# Side-chain swaps in a minibinder against CpdA

The target is the 3',5'-cyclic adenosine monophosphate phosphodiesterase CpdA from Thermaceae: MRIAVFSDIHGNLAALEAVLADLEDIRPDIVVVNGDLINRGPQNQEVIERLWEMPYRFTLGNHDDLVVKWRSQHESLKSLFDDPFFGATGWSAARLDKPHLDWLAALPHEVHLEALALRITHGSPRHYREGYDERLSEEALEQIIGAYPARYLVGSHTHRPYTRQHNGTMVWNTGAVGAPFNGDVRAQYLVLEVSDETLVPHFRQVEYDLEATLKAFRDSGMLEEGGLSAEIFYYETQNARSMLVPFWLWTQAQKRPLDKASWEAFRKADPERFVRSG

The starting design is a 66-residue minibinder: MDIKVEILEIELDEEDEVYRVRFRFEEDGKSFIRTMYFDAEDYVGMDREEVKEEIEEEVKEAYDFR

Modelled complex:
Amino acid sequence: MRIAVFSDIHGNLAALEAVLADLEDIRPDIVVVNGDLINRGPQNQEVIERLWEMPYRFTLGNHDDLVVKWRSQHESLKSLFDDPFFGATGWSAARLDKPHLDWLAALPHEVHLEALALRITHGSPRHYREGYDERLSEEALEQIIGAYPARYLVGSHTHRPYTRQHNGTMVWNTGAVGAPFNGDVRAQYLVLEVSDETLVPHFRQVEYDLEATLKAFRDSGMLEEGGLSAEIFYYETQNARSMLVPFWLWTQAQKRPLDKASWEAFRKADPERFVRSG
Amino acid sequence: MDIKVEILEIELDEEDEVYRVRFRFEEDGKSFIRTMYFDAEDYVGMDREEVKEEIEEEVKEAYDFR
Repeated sequence: MRIAVFSDIHGNLAALEAVLADLEDIRPDIVVVNGDLINRGPQNQEVIERLWEMPYRFTLGNHDDLVVKWRSQHESLKSLFDDPFFGATGWSAARLDKPHLDWLAALPHEVHLEALALRITHGSPRHYREGYDERLSEEALEQIIGAYPARYLVGSHTHRPYTRQHNGTMVWNTGAVGAPFNGDVRAQYLVLEVSDETLVPHFRQVEYDLEATLKAFRDSGMLEEGGLSAEIFYYETQNARSMLVPFWLWTQAQKRPLDKASWEAFRKADPERFVRSG
Repeated sequence: MDIKVEILEIELDEEDEVYRVRFRFEEDGKSFIRTMYFDAEDYVGMDREEVKEEIEEEVKEAYDFR
């Protein structure tokens, strides 16, 4: 039995199609789409439409929920509607149809395969904004396992593949299909193989037509209408590197505003971040 | 069930790009100290009070699923 888990597509249709083509060779028995189907990228409706009638399981990611709440003018987002770092989110929300938003809003937080002692959540079982990677302390992981017993914990959200063992529990992070942050532009996902009553992880990296994705950013209107955050997401996708938080911290250190002039200065100050390896 | 959450400390770790959150929660008359980690990306552009309010709600949500 094989279980495919992929996540963080973020409106990157070309990356999604490459993963789906890779699955034709793997022929998984179960497919889990582990949240963040949308936002950060230009082809959100296309990604939903490619997936929502498939015999797959889904979880709700933090960006899926953000866009749904944005479209409904949810009170919890009131301070963010005029925030320049949310222009791309506003663009994304305006371009989704009500049936797609309702479908996203109904997604569960967890896929629990009890027969395998496997819990699959976008972040941690505690919250979709808490991710598994080297930044999570031993103490925090003990608290998660104590509250949510499992032999296998799978998460996503951080856009970085990860493996860790803690007291007989295996913890895996799928990485990202559409927006990797580990310097590798290939679409990244996880296949779990059942062997002798254990799960064996296979981390996959799939080449895709990145230029088609970058063209979609330019041609969809996202770069023109999504403001500074859309431009930042374009460069993150192009280079497979996180740029939003490093830019923000840099503006704090430089005592600069969060604006386009500062972004241009940041790009000149940290040129290596804007060059792909190889 | 009456679960009370009190934020004890919120620290932005700039190197790791996370908010480290220490909090106390009370359940059935017992008090526990826990730590949660949130990616800083979700809070970019918020001031300190906005971050505190958002994190407090998110910690409460995490313990509502117990």

The site centres on a target loop running from Arg126 to Ser137, which lies against the binder's third strand and helix. Nearby, the target's Phe85, Leu244, Val245 and Trp248 form a hydrophobic patch. All structures and binding effects here are model predictions, and experiments might show otherwise. Each design is made from, and compared with, the best so far, called the incumbent.

## V44A

Binder Val44, in a loop, rests against the target's Phe85, Leu244, Val245 and Trp248. With alanine there, the ranking is essentially unchanged, and valine stays. Ala44 reaches only Leu244 and Trp248, which suggests that the other contacts contribute little.

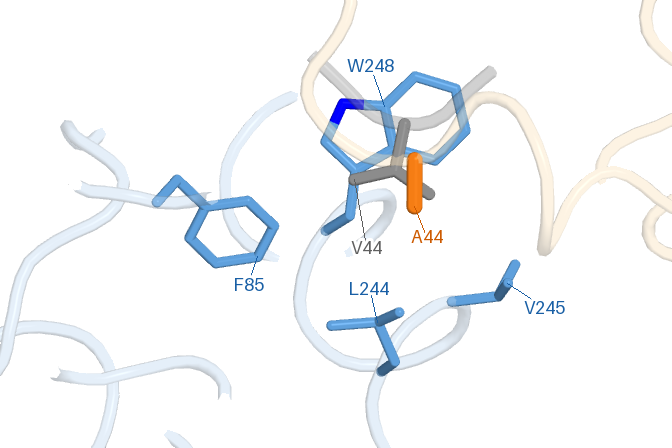
V44A beside target Phe85, Leu244, Val245 and Trp248, with the old side chain gray, the new one orange and target residues blue. These views use one predicted model apiece and draw its polar contacts as dashes; the description keeps to bonds found in a majority of the models.

## Y37D

On the third strand, binder Tyr37 lies against the target's Leu136, Ser137 and Ala140, hydrogen-bonding to Ser137 and, through its backbone, to Glu130. The swap ranks far higher and becomes the incumbent. Asp37 gives up Ala140 but adds a hydrogen bond to the Ser137 backbone, while binder Arg20 gains one to the Arg135 backbone. A short carboxylate probably suits this exposed backbone better than a bulky ring.

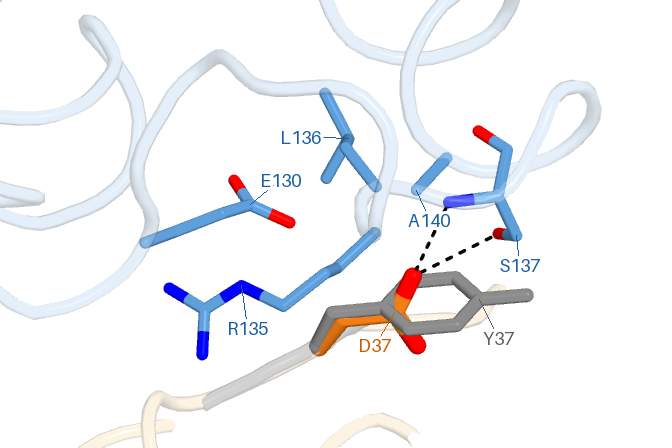
Y37D with target Glu130, Arg135, Leu136, Ser137 and Ala140.

## E41Q + G45Y

Binder Glu41 forms a salt bridge with target Arg40 and touches Phe181, Leu244 and Val245, close to the like charge of Glu236. Gly45, in the same loop, grazes the target's Asp83, Trp248 and Leu258. The pair ranks far worse and is dropped. No reliable placement emerges; lost charge or a crowded loop could be responsible.

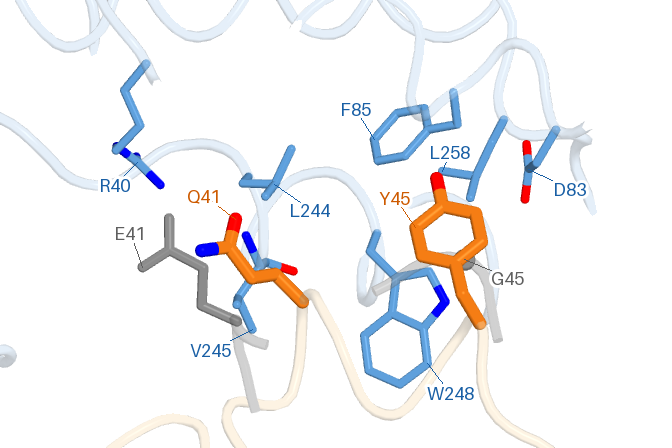
E41Q + G45Y overlaid on the incumbent's pose, near target Arg40, Asp83, Phe85 and Trp248.

## R34N + E50Q + F65Q

Strand residue Arg34 touches target Gln143. In the binder's helix, Glu50 hydrogen-bonds to target Ser79, and Phe65 has no lasting partner. This design ranks level with the incumbent, which remains. The amides preserve both interactions, so neither seems to need a charge.

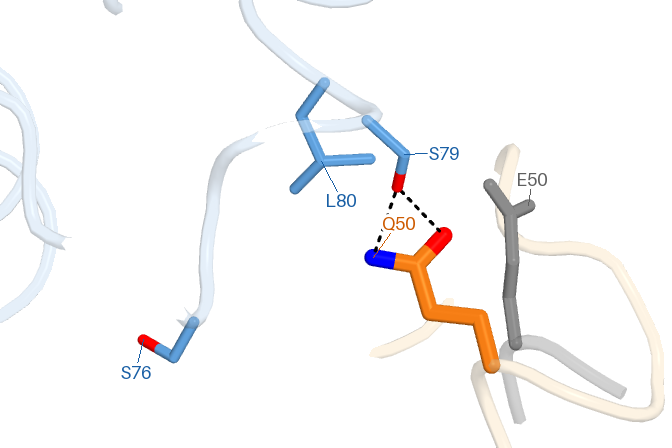
E50Q with target Ser76, Ser79 and Leu80.

## L12G + D16N

Leu12, on the binder's first strand, leans on target Trp248, while loop residue Asp16 contacts target Arg135 and hydrogen-bonds to it through the backbone. The design underperforms badly in silico and is discarded. Its binding position is uncertain. Glycine may loosen the strand and uncover Trp248, and asparagine removes a charge near the arginine, but these effects cannot be separated.

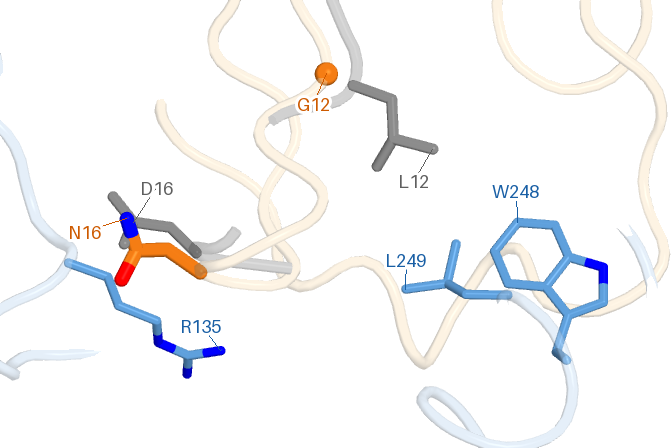
L12G + D16N with target Arg135, Trp248 and Leu249.

## G45F + E57S + E61Q

Binder Gly45 only brushes the target. In the helix, Glu57 has no regular partner and Glu61 hydrogen-bonds to target His127. These swaps rank far lower and are rejected. The complex again lacks a dependable arrangement. Both designs with a ring at position 45 behave this way, hinting that the loop needs glycine's small size or flexibility, though neither isolates that swap.

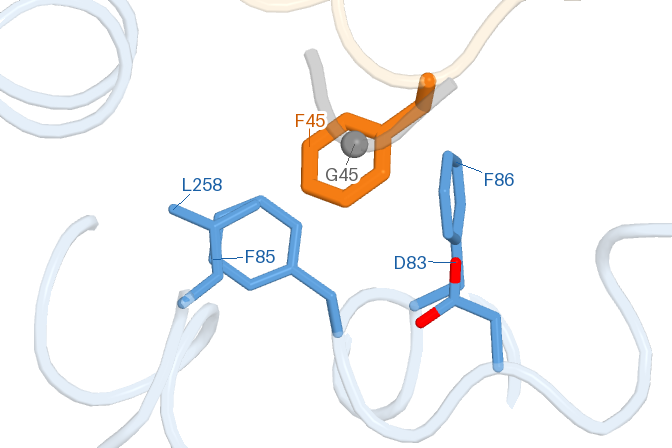
G45F overlaid on the incumbent's pose, near target Asp83, Phe85, Phe86 and Leu258.

## E17Q + E58R + R66Y

Binder Glu17, on the second strand, touches the target's Val245 and Pro246. Helix residue Glu58 contacts target His127 and pairs with Arg129, while terminal Arg66 skims target Tyr148. The combination is expected to reduce affinity and is not kept. Gln17 retains its contacts and Tyr66 finds no stable partner. Arg58 places positive charge beside Arg129, which also loses its salt bridge to binder Asp42 and its backbone bond to Asp39, making repulsion a plausible cause.

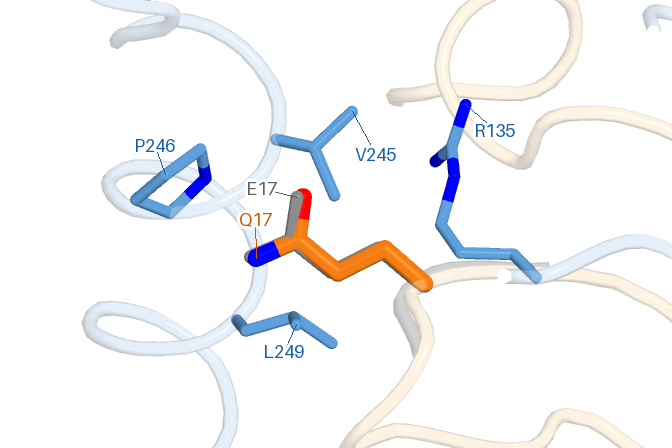
E17Q with target Arg135, Val245, Pro246 and Leu249.

## R20S

From the binder's second strand, Arg20 hydrogen-bonds to the backbone of target Arg135. Serine ranks far worse, so arginine stays. Ser20 makes no lasting contact, and binder Asp37 and Glu50 lose the target's Leu136 and Ser79, respectively, although Thr35 gains a bond to Glu139. Arginine's reach probably helps secure the central loop.

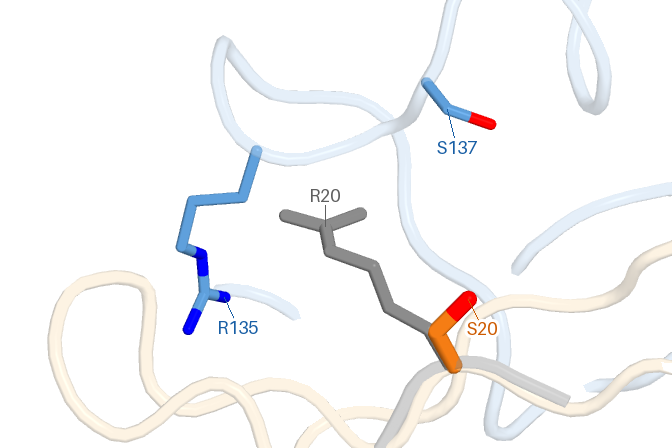
R20S with target Arg135 and Ser137.

## T35V + M46L + E54F

Binder Thr35 makes backbone hydrogen bonds to the target's Arg126 and Gln143, also bonding to Gln143 through its side chain and touching Glu139. Loop residue Met46 meets target Leu80, and helix residue Glu54 pairs with Arg129. Together the swaps outperform the incumbent in silico and replace it. Val35 keeps the backbone bonds and adds target Ala140, Leu46 reaches Phe86, and Phe54 settles against Ser76 and Leu77. Added nonpolar packing apparently outweighs the lost polar interactions, though no single swap can be credited.

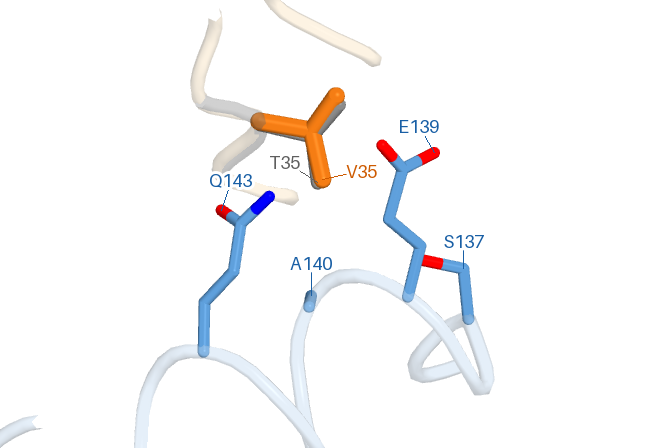
T35V with target Ser137, Glu139, Ala140 and Gln143.

## E41Q + A62F

Binder Glu41 still pairs with target Arg40, and Ala62, in the helix, touches target Arg126. This design ranks lower and is set aside. Gln41 makes only a hydrogen bond to Arg40, while Phe62 spreads across the target's His109, His127 and Tyr128. Contacts shift elsewhere too, with binder Phe38 losing His127. The missing salt bridge or the added bulk may explain the decline.

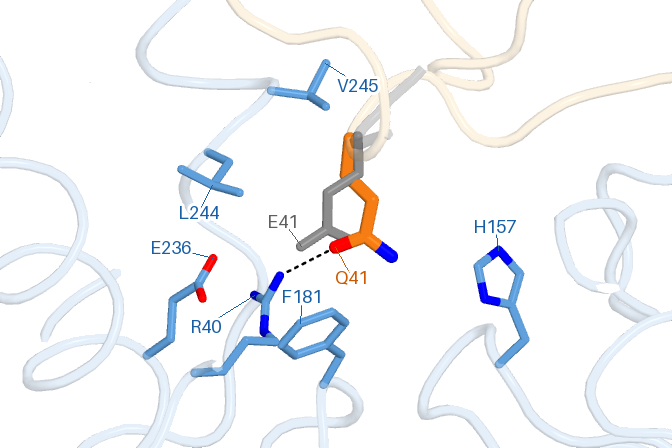
E41Q with target Arg40, His157, Phe181, Glu236, Leu244 and Val245.

## E41D + E58D

These swaps shorten the binder glutamates paired with the target's Arg40 and Arg129. They are expected to enhance affinity and are carried forward. Both salt bridges survive, Asp41 withdraws from target Phe181 and Leu244, and binder Glu61 gains a salt bridge to Lys69. Shorter acids may hold the same partners with less loss of flexibility, although their separate contributions are unknown.

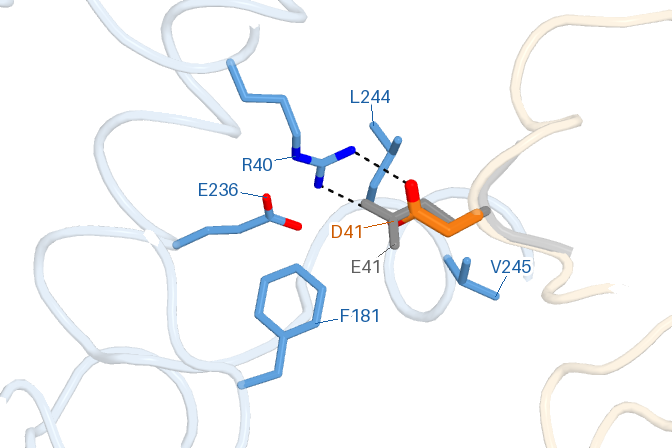
E41D with target Arg40, Phe181, Glu236, Leu244 and Val245.

## V5I + E50Q

Val5, on the binder's first strand, has no steady role at the interface, and Glu50 bonds to target Ser79. The ranking barely moves, leaving the incumbent in place. Ile5 likewise finds no partner, and glutamine again preserves the hydrogen bond.

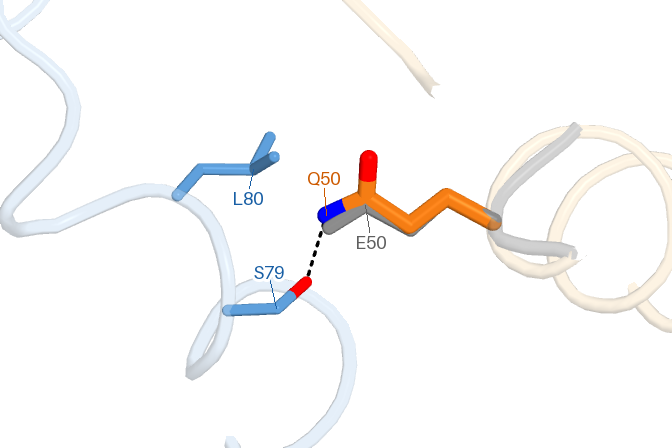
E50Q with target Ser79 and Leu80.

## V18D + F38Y

Both binder residues lie on strands, Val18 against target Arg135 and Phe38 against His127 and Arg129. The pair is expected to hurt and is not adopted. Asp18 hardly reaches Arg135, trading packing for no salt bridge. Tyr38 keeps its contacts and adds target Glu130, but binder Glu61 now approaches target Asp65. Lost packing and repulsion could both contribute.

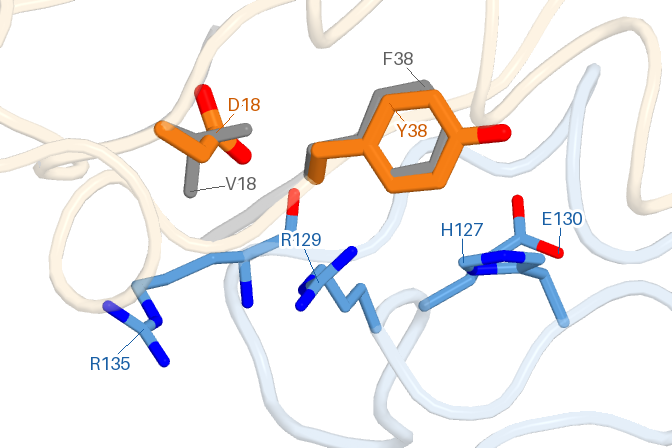
V18D + F38Y with target His127, Arg129, Glu130 and Arg135.

## R34K

Binder Arg34 rests on target Gln143. Lysine ranks no better or worse, and arginine is retained. Like asparagine earlier, it keeps the contact, suggesting a tolerant position.

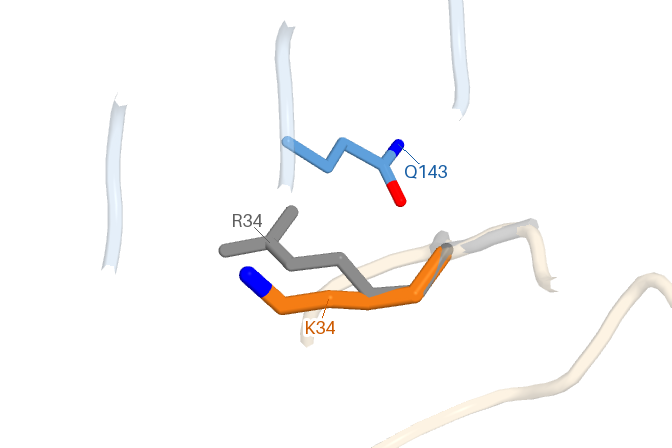
R34K beside target Gln143.

## L12K + V35L + D39E

Binder Leu12 touches target Trp248, and Val35 meets Glu139 and Ala140. Asp39, on the third strand, forms a salt bridge with target Arg135. The design underperforms in silico and is dropped. Lys12 keeps Trp248 and bonds to target Gln252, but Leu35 loses Ala140. Glu39 retains its salt bridge and gains contacts while nearing the target's acidic Asp133, and binder Val18 loses Arg135. The longer side chains may fit the central interface less well.

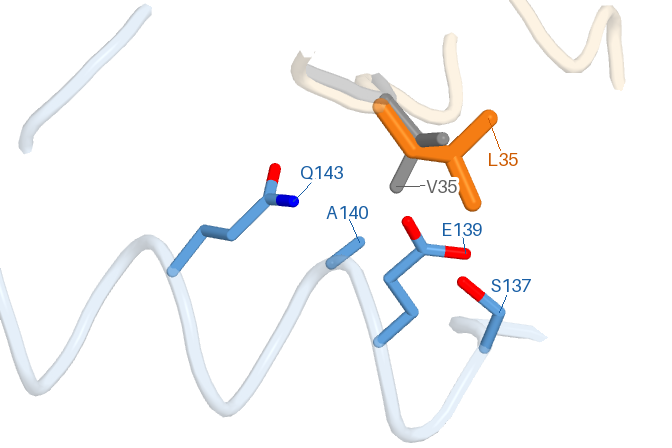
V35L with target Ser137, Glu139, Ala140 and Gln143.

## The final design

The best design carries T35V + Y37D + E41D + M46L + E54F + E58D. It ranks far higher than the start, with a confidently predicted interface.

Its sequence is: MDIKVEILEIELDEEDEVYRVRFRFEEDGKSFIRVMDFDADDYVGLDREEVKEFIEEDVKEAYDFR

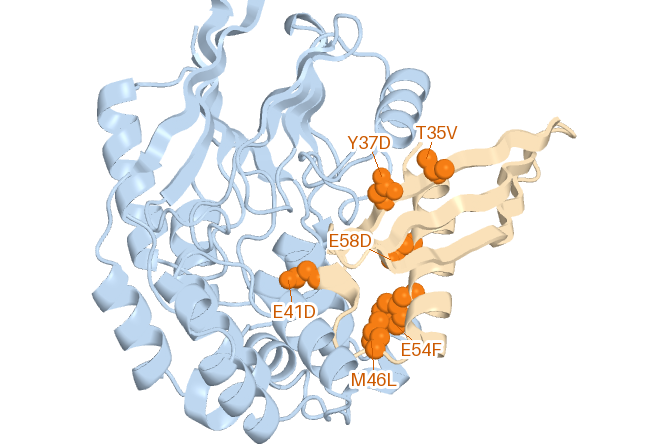
The final complex, with the target pale blue, the binder pale orange and side chains that differ from the start as orange spheres.

## What the target wants

The predictions favor a binder strand that makes backbone hydrogen bonds at positions 35 and 37 to the target's Arg126, Gln143 and Glu130. The clearest side-chain preferences are binder Asp37, bonding to Ser137, and Arg20, reaching the Arg135 backbone.

Evidence from combined swaps supports short acids at binder positions 39, 41 and 58, facing the target's Arg135, Arg40 and Arg129. It also supports nonpolar residues at 35, against Ala140, and at 46 and 54, against Leu77, Leu80 and Phe86. Binder positions 34 and 50 accept the polar alternatives tried, and 44 accepts alanine.

The predictions disfavor shortening Arg20 to serine. Less certainly, they argue against a ring at binder position 45 or 62, glycine at 12, an acid at 18, a neutral amide at 41, longer side chains at 35 and 39, and positive charge beside target Arg129.